# An antibody Fv against a Planctomycetota transcriptional regulator

The target was a transcriptional regulator from Planctomycetota, possibly a single domain of it. The site comprised a helical stretch and nearby loops, mixing aliphatic and charged side chains.

Target sequence: MLDLDLAVLDGHPEWRQVLLAYNDDIDSVILTDPETADFVARGFRPRIREVDNVPADQMTRVHGKLIAHGLLQVEITGRTGGMLYQLTAIGRRACLRLAGAVEEESLELASA

Starting Fv: VH: EVQLQQSGPELVKPGASVKVSCKASGYTSSNFIIYWVKQNHGESLEWIAYIRKYYGQEFYNQKFQGKATVTLDKSSSTAFMHLNSLTSEDSAVYYCARQEKRFLFWGQGTLVTVSA VL: QAVVTQESALTTSPGETVTLTCRSSTGAITEYTNTNWVQEKPDHLFSGLIGVKNVRNPGVPARFSGSLTGDKAVLTITGAQTEDEAIYFCALLINNELVFGGGTKLTVL

Structure prediction before any mutation:
Amino acid sequence: MLDLDLAVLDGHPEWRQVLLAYNDDIDSVILTDPETADFVARGFRPRIREVDNVPADQMTRVHGKLIAHGLLQVEITGRTGGMLYQLTAIGRRACLRLAGAVEEESLELASA
Amino acid sequence: EVQLQQSGPELVKPGASVKVSCKASGYTSSNFIIYWVKQNHGESLEWIAYIRKYYGQEFYNQKFQGKATVTLDKSSSTAFMHLNSLTSEDSAVYYCARQEKRFLFWGQGTLVTVSA
Amino acid sequence: QAVVTQESALTTSPGETVTLTCRSSTGAITEYTNTNWVQEKPDHLFSGLIGVKNVRNPGVPARFSGSLTGDKAVLTITGAQTEDEAIYFCALLINNELVFGGGTKLTVL
């Protein structure tokens, strides 16, 4: 299950970079908008627009691929069509594997 | 550990501009927020602007709209704040602060003195 | 316009437990609020103490802790020390604006 997800990531360093960016803890601190508070409490955040070493013109395609492979999910938050994103359970487990999560004392990713 | 080194003090005349730099080292995340803060005469703190790295967004306190411009260099390791059209009311200590993960780190401050 | 309110001054003694409070005019401070406690020591030396979700910054002594009580954020110093004499600011990110409280001057006698 996770091995298949990692194999799809092996040829795509830009996918790995964007996926890992969505695993960053700071996402819980970015949104103070009352209309999105419930989604933020569930781990959703605005679409990440800049990631080091990923060209800006690739970001839309990478998001589409991560969603298509079930690593990232999206919700529409209202009549304005605002979109919020979060890792899926599979996406989070893929991030744990990429960070070397079997070395648990250094990661604590399952408990975060 | 994250450390922020700001550029040195500035003594300038009214109407001049200054550019304050803030260089980060020891950081471990490419997702961060850089805040710029003014410490006024009464020792109160007032935000000027901030940059959210992952979202390519800049937010300005309306009071500083048109006065301040904030940027990151290409590597994103150095943040800049440009203040234009300086007056004596702009004399203050200016700080950068970096929020990375759940932590907040502060620069040492940059004294800007505007004097005729 | 959001206003963040803190006690202007508090006095304590070494070894005592002291609490500092932070309140927002716009509503309750919750675990979803970007909340930071900042210490200013003499010569304008600023340090982050307690960050988002009340996590202690690296190197900050364990006697400093943050919590939420009712509608307020609370900074607790358990067993205050003379070197804790400082000004403590609460900073909240509310509606995309960073709002500072007026700061609490803590005196340790």
């Amino acid at each position: 299950m996770l091995d298949l997800d990692l194999a799809v990531l092996d040829g795509h360093p830009e996918w790995r970079q964007v996926l890992l960016a969505y695993n960053d803890d700071i996402d819980s601190v970015i949104l103070t908008d009352p209309e999105t508070a419930d989604f933020v409490a569930r781990g959703f955040r605005p679409r990440i627009r800049e990631v080091d070493n990923v060209p800006a013109d690739q970001m839309t395609r990478v998001h589409g691929k991560l969603i298509a492979h079930g690593l990232l999910q999206v919700e529409i938050t209202g009549r304005t069509g605002g979109m919020l994103y979060q890792l899926t359970a599979i996406g989070r487990r893929a991030c744990l594997r990429l960070a070397g999560a079997v070395e648990e004392e250094s990661l604590e990713l399952a408990s975060a | 550990e994250v450390q922020l080194q700001q550029s040195g003090p500035e003594l300038v005349k009214p109407g001049a501009s200054v550019k304050v730099s803030c260089k980060a080292s020891g950081y471990t995340s490419s997702n961060f927020i850089i805040y710029w803060v003014k410490q006024n005469h009464g020792e109160s703190l007032e935000w000027i602007a901030y940059i959210r790295k992952y979202y390519g967004q800049e937010f300005y306190n309306q009071k500083f709209q048109g006065k301040a411009t904030v940027t990151l260099d290409k590597s994103s390791s150095t943040a800049f704040m440009h203040l234009n059209s300086l007056t004596s009311e702009d004399s203050a200590v200016y700080y950068c602060a970096r929020q990375e993960k759940r932590f907040l780190f502060w620069g040492q401050g940059t004294l800007v003195t505007v004097s005729a | 316009q959001a206003v963040v309110t803190q006690e202007s001054a508090l006095t304590t003694s070494p070894g005592e437990t002291v609490t500092l409070t932070c309140r927002s005019s716009t509503g309750a401070i919750t675990e979803y609020t970007n909340t930071n406690w900042v210490q200013e020591k003499p010569d304008h030396l600023f340090s982050g103490l307690i960050g988002v979700k009340n996590v202690r910054n690296p190197g900050v002594p364990a006697r400093f802790s943050g919590s939420l009580t009712g509608d307020k954020a609370v900074l607790t110093i358990t067993g205050a020390q003379t070197e804790d004499e400082a000004i403590y600011f609460c900073a909240l990110l509310i509606n995309n604006e960073l709002v500072f409280g007026g700061g609490t001057k803590l005196t340790v006698l």

All structures and binding effects here were computed rather than measured, and may be mistaken. Binder residues carry VH or VL, and the rest belong to the target. Numbering runs sequentially along each chain.

At the start, VH K53, VH Y54 and VH Y55 of CDR-H2 lay along the target loop from P46 to D52. On the helix, VH I33 and VH Q99 met I26, while VL N34 and VL V52 met V29.

## CDR-H2 and the contacts around I26 and V29

The first mutant, VH Y55→D with VL Y32→N, was inferior by the score. VH Y55 had lain against P46, R47 and I48 and hydrogen-bonded to the P46 backbone, while VL Y32 had rested on A41. With small polar groups replacing both rings, the Fv could not be placed reliably, perhaps because it buried less surface.

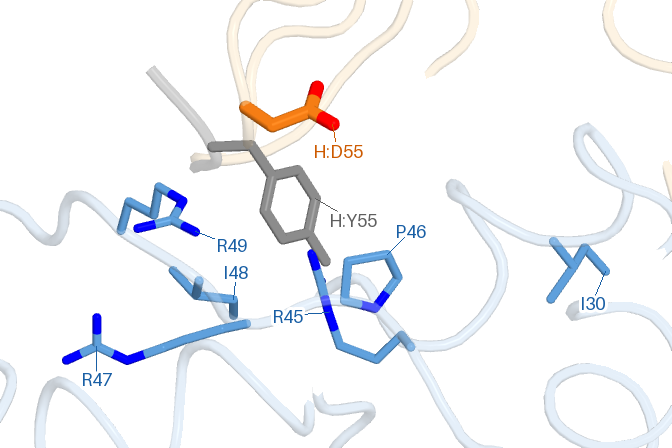
VH Y55→D, with the old side chain gray, the new one orange, and target I30 and R45 to R49 blue. Each close-up shows one of several predicted models, with close polar atoms joined by dashes; the text follows the consensus of the predictions, so the two can differ.

VH Y54→V with VL N96→K left the score about level. Valine gave up the ring's contacts with A21 and D24 but kept I48 and the main-chain hydrogen bonds to R49 and E50, which evidently needed no tyrosine. The VL edit traded a glancing contact with I30 for one with L31.

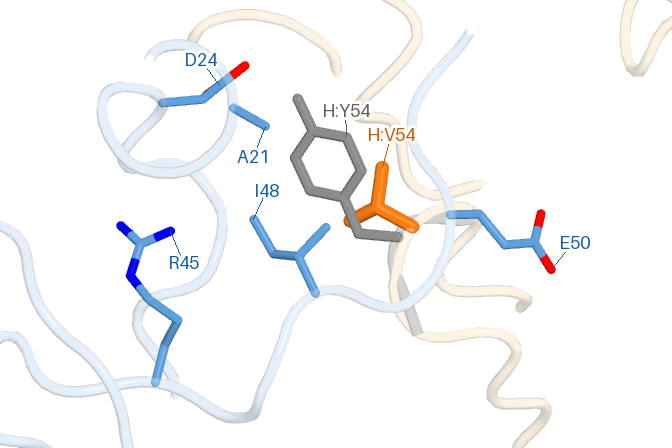
VH Y54→V beside target A21, D24, I48 and E50.

The calculation strongly disfavored VH I33→T with VH K53→E. The isoleucine had covered I26, and the lysine had formed salt bridges with E50 and D52. No dependable complex emerged. Repulsion between carboxylates was a likely cause, though reduced packing may have contributed.

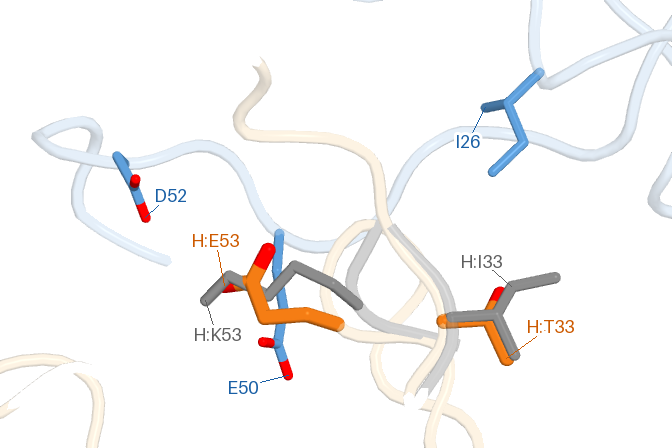
VH K53→E and VH I33→T, overlaid on the earlier pose, with target I26, E50 and D52.

VH K101→I with VL N34→F was predicted to weaken binding. The lysine had only brushed D24 and I26, and the asparagine had sat against V29. A phenyl ring may have been too bulky there, but the mutant's placement was too uncertain to tell.

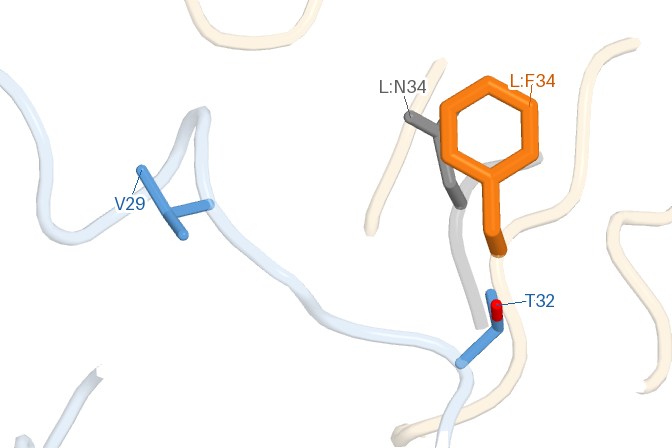
VL N34→F near target V29 and T32.

Combining VH Y54→F and VH Y55→N gave a far inferior score. The first edit removed only a hydroxyl from the ring contacting A21, D24 and I48, whereas the second removed the whole ring lying along P46 to I48. The latter seemed the greater loss, although no trustworthy pose was available to check.

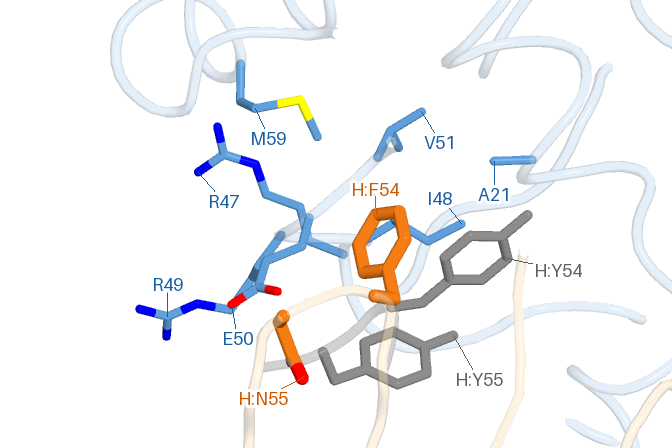
VH Y54→F and VH Y55→N, overlaid on the earlier pose, with target A21 and R47 to V51.

VH S30→D with VH Y55→A was disfavored by the calculation. Aspartate put a negative charge where serine had touched D52, and alanine stripped away the aromatic surface facing P46 to I48. Either could explain why the binding mode became ill-defined.

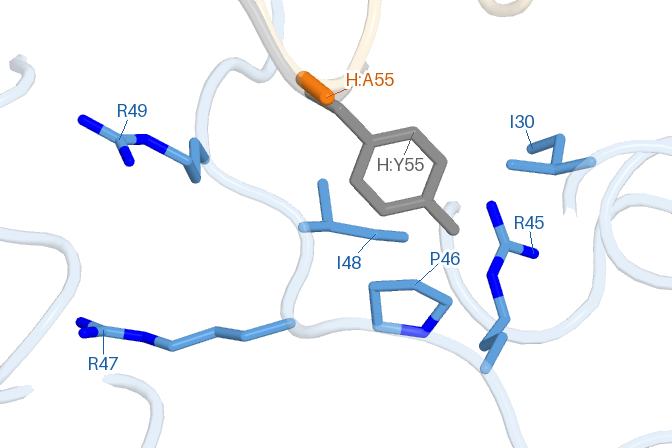
VH Y55→A, overlaid on the earlier pose, with target I30 and R45 to R49.

## CDR-H2 and the VL rim

VH R52→S with VL N95→Y made little difference to the score. The old residues had merely grazed the target, arginine at I30 and L31 and asparagine at P34. Serine now hydrogen-bonded to D27, tyrosine leaned on L31, and VH S30 bonded to D52. The contacts did not explain the lack of gain.

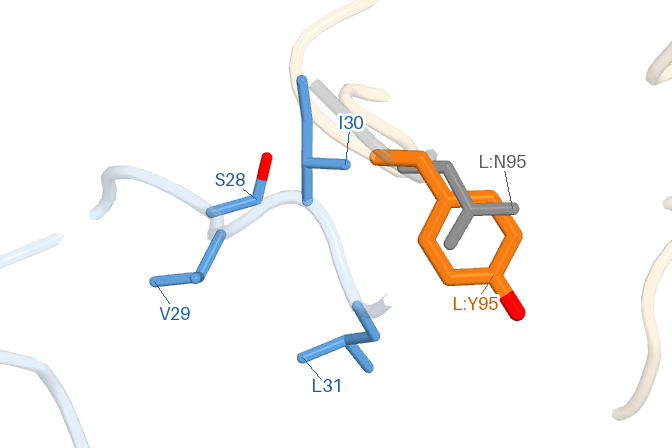
VL N95→Y with target S28 to L31, the old binder overlaid on the new pose.

The calculation was also about indifferent to VH I34→M with VH Y54→E. Neither residue at VH 34 engaged the target steadily. Glutamate lost the tyrosine's packing but kept the main-chain bonds to R49 and E50. The pose shifted, which may have helped accommodate an acid near this acidic surface.

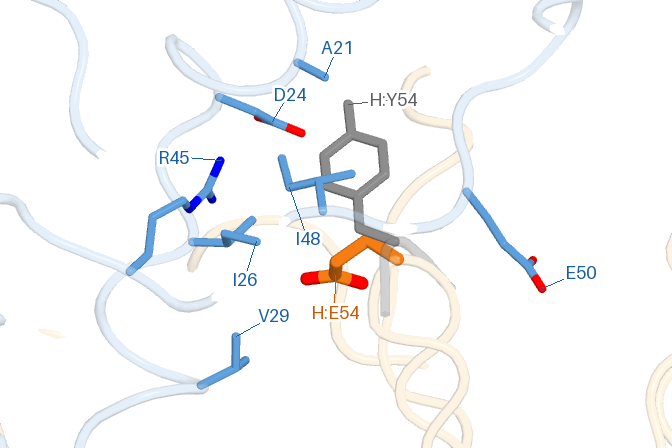
VH Y54→E with target A21, D24, R45, I48 and E50.

VH Y55→N with VL V52→L was predicted to weaken binding greatly. It removed the ring along P46 to I48 and enlarged a side chain abutting V29, leaving no credible pose. Every mutant lacking VH Y55 had fared worse, suggesting that this tyrosine mattered, though it was never edited alone.

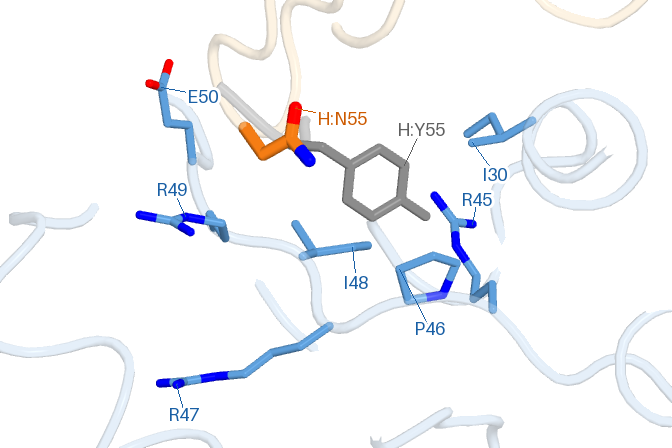
VH Y55→N, overlaid on the earlier pose, with target I30 and R45 to E50.

With VL I94→E and VL N96→S, predicted binding was essentially unchanged. VL 94 had no lasting contact before or after, and serine lost only a faint touch on I30, so little seemed to be at stake.

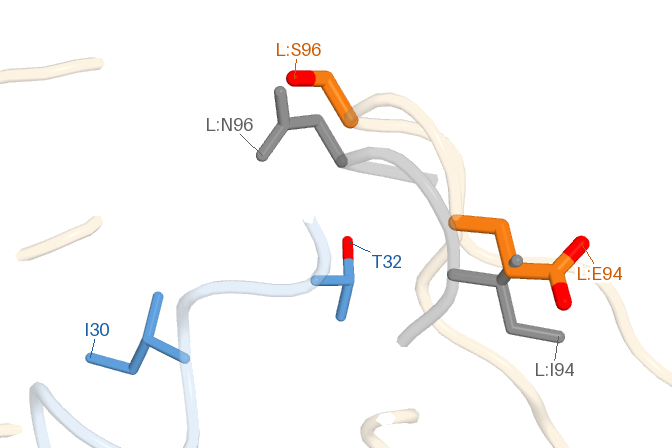
VL N96→S and VL I94→E with target I30 and T32.

VH F32→S with VL K53→L likewise scored about the same. The phenylalanine's slight contact with I26 disappeared, and VL 53 made no steady contact in either form. Elsewhere, VH K53 lost its salt bridge to E50 at no evident cost. The starting Fv remained the best design so far.

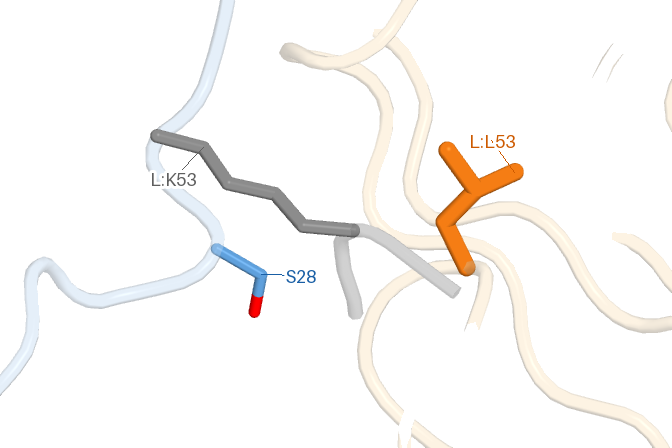
VL K53→L with target S28.

## Around D24, D27 and the adjoining loops

VH Y54→N with VL Y32→L was superior by the score. Asparagine let go of A21 and D24, kept I48 and the main-chain bonds, and hydrogen-bonded to D27. Leucine reached R42 as well as A41. D27 also gained a hydrogen bond from VH N31 and a salt bridge from VH R52, while VL V52 met D25 and VH K53 lost its bridge to E50. Giving D27 polar partners plausibly helped, though the edits were not separated. Both were carried forward in the new best design so far.

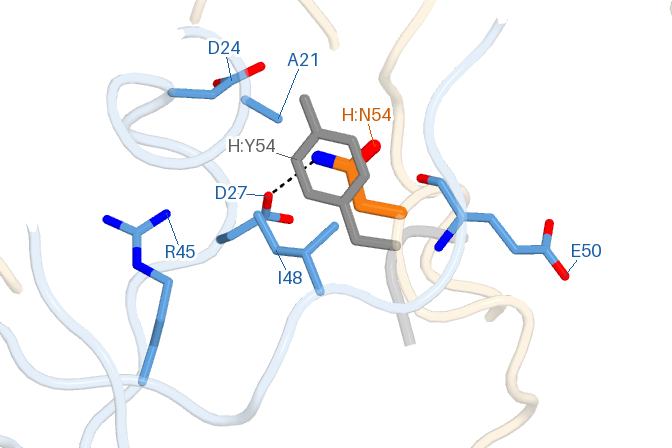
VH Y54→N among target A21, D24, D27, I48 and E50.

On that background, the calculation disfavored VH I33→L with VH G56→Y. Leucine still touched I26. Where glycine had scarcely reached E50, tyrosine hydrogen-bonded to it and lay against both it and R49. The pose shifted, however, separating VH N54 from D27, VL N34 from the I26 backbone and VL V52 from D25. These losses may have outweighed the gains, which included a bond from VH Y55 to D27.

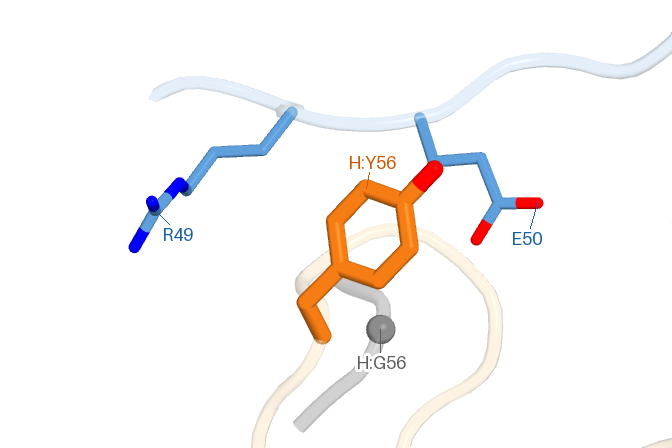
VH G56→Y beside target R49 and E50.

VH N54→R with VL N96→G was predicted to strengthen binding greatly, and became the best design so far. Arginine preserved the I48 contact and main-chain bonds, formed salt bridges with D24 and D27, and lay against A21 while bonding to its backbone. Its long stem and broad guanidinium appeared well suited to this partly nonpolar, partly acidic patch.

VL N96 had only skimmed V29 to L31, whereas the glycine backbone bonded to T32. In the shifted pose, VH S30 gained hydrogen bonds to D52, although VH I33 left I26 and the salt bridges from VH R52 to D27 and VH K53 to D52 opened. Either edit, or both, could have driven the gain.

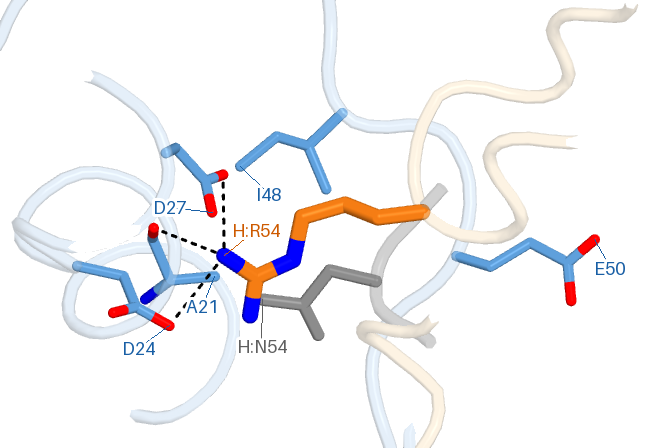
VH N54→R among target A21, D24, D27, I48 and E50.

The mutant carrying VH R54→K and VH F59→W was far inferior by the score, and its docking was unresolved. Lysine kept the charge but may have been unable to span A21, D24 and D27 as guanidinium had. Equally, tryptophan may have crowded D33, where phenylalanine had rested.

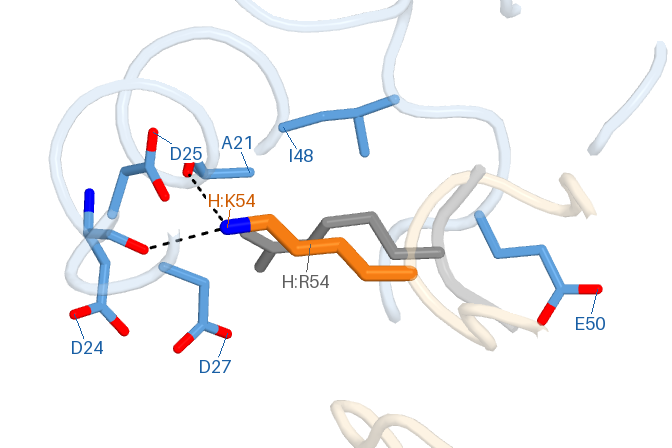
VH R54→K with target A21, D24, D25, D27 and I48.

VH R52→P with VL L32→D was heavily disfavored by the calculation. The arginine had bonded to the I30 backbone, lain along L31 and paired with D33. Proline did none of this and may also have distorted CDR-H2, while aspartate lost leucine's marginal contact with V29. The Fv shifted, and VH S30 lost its backbone-mediated bonds with D52. New salt bridges from VH K53 to D52 and VH K74 to E50 evidently did not compensate.

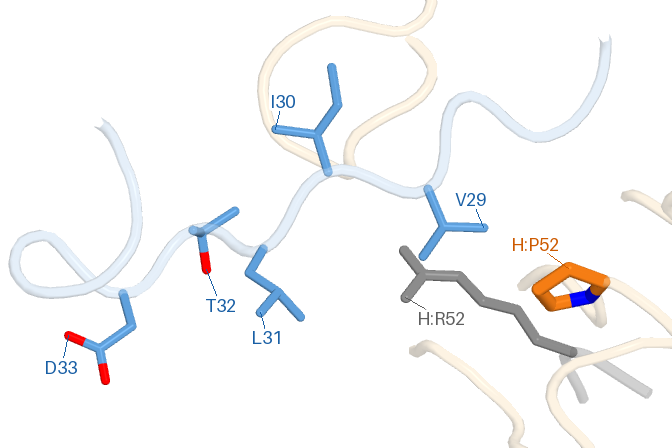
VH R52→P beside target V29 to D33.

## The interface as a whole

The best design overall carried VH Y54→R, VL Y32→L and VL N96→G. It was far superior to the start by the score, with a confidently modelled interface.

Final Fv: VH: EVQLQQSGPELVKPGASVKVSCKASGYTSSNFIIYWVKQNHGESLEWIAYIRKRYGQEFYNQKFQGKATVTLDKSSSTAFMHLNSLTSEDSAVYYCARQEKRFLFWGQGTLVTVSA VL: QAVVTQESALTTSPGETVTLTCRSSTGAITELTNTNWVQEKPDHLFSGLIGVKNVRNPGVPARFSGSLTGDKAVLTITGAQTEDEAIYFCALLINGELVFGGGTKLTVL

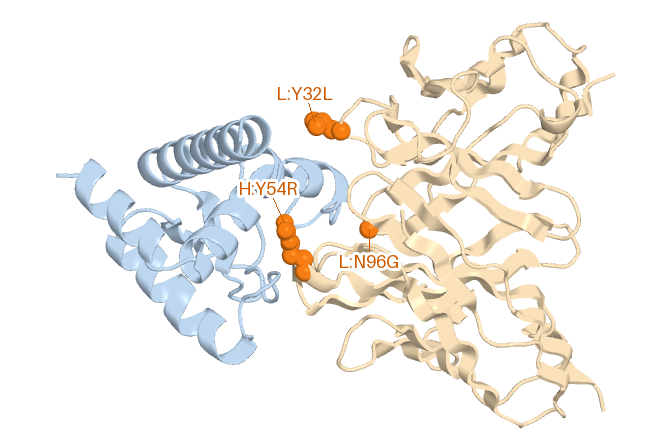
The final complex, with the target pale blue, the binder pale orange and side chains differing from the start as orange spheres.

The predictions favored an interface centered on CDR-H2, with its backbone paired to R49 and E50. VH 54 tolerated several side chains, even an acid, but the best design used arginine to reach D24 and D27. Around it, the favored arrangement had tyrosine at VH 55 over L31, P46 and I48, arginine at VH 52 for D33, and lysines at VH 53 and VH 101 for E50 and D24, respectively. Small polar residues at VH 30 and VH 31 supplied further hydrogen bonds to the acids. Aliphatic groups at VH 33, VL 52 and VL 93 covered the patch of I26, V29 and I30, and glycine at VL 96 offered its backbone to T32.

With the caveat that all edits came in pairs, the predictions argued against removing the VH 55 ring, placing acids at VH 30 or VH 53, substituting lysine for VH R54 or proline for VH R52, and adding bulky aromatics at VH 56, VH 59 or VL 34.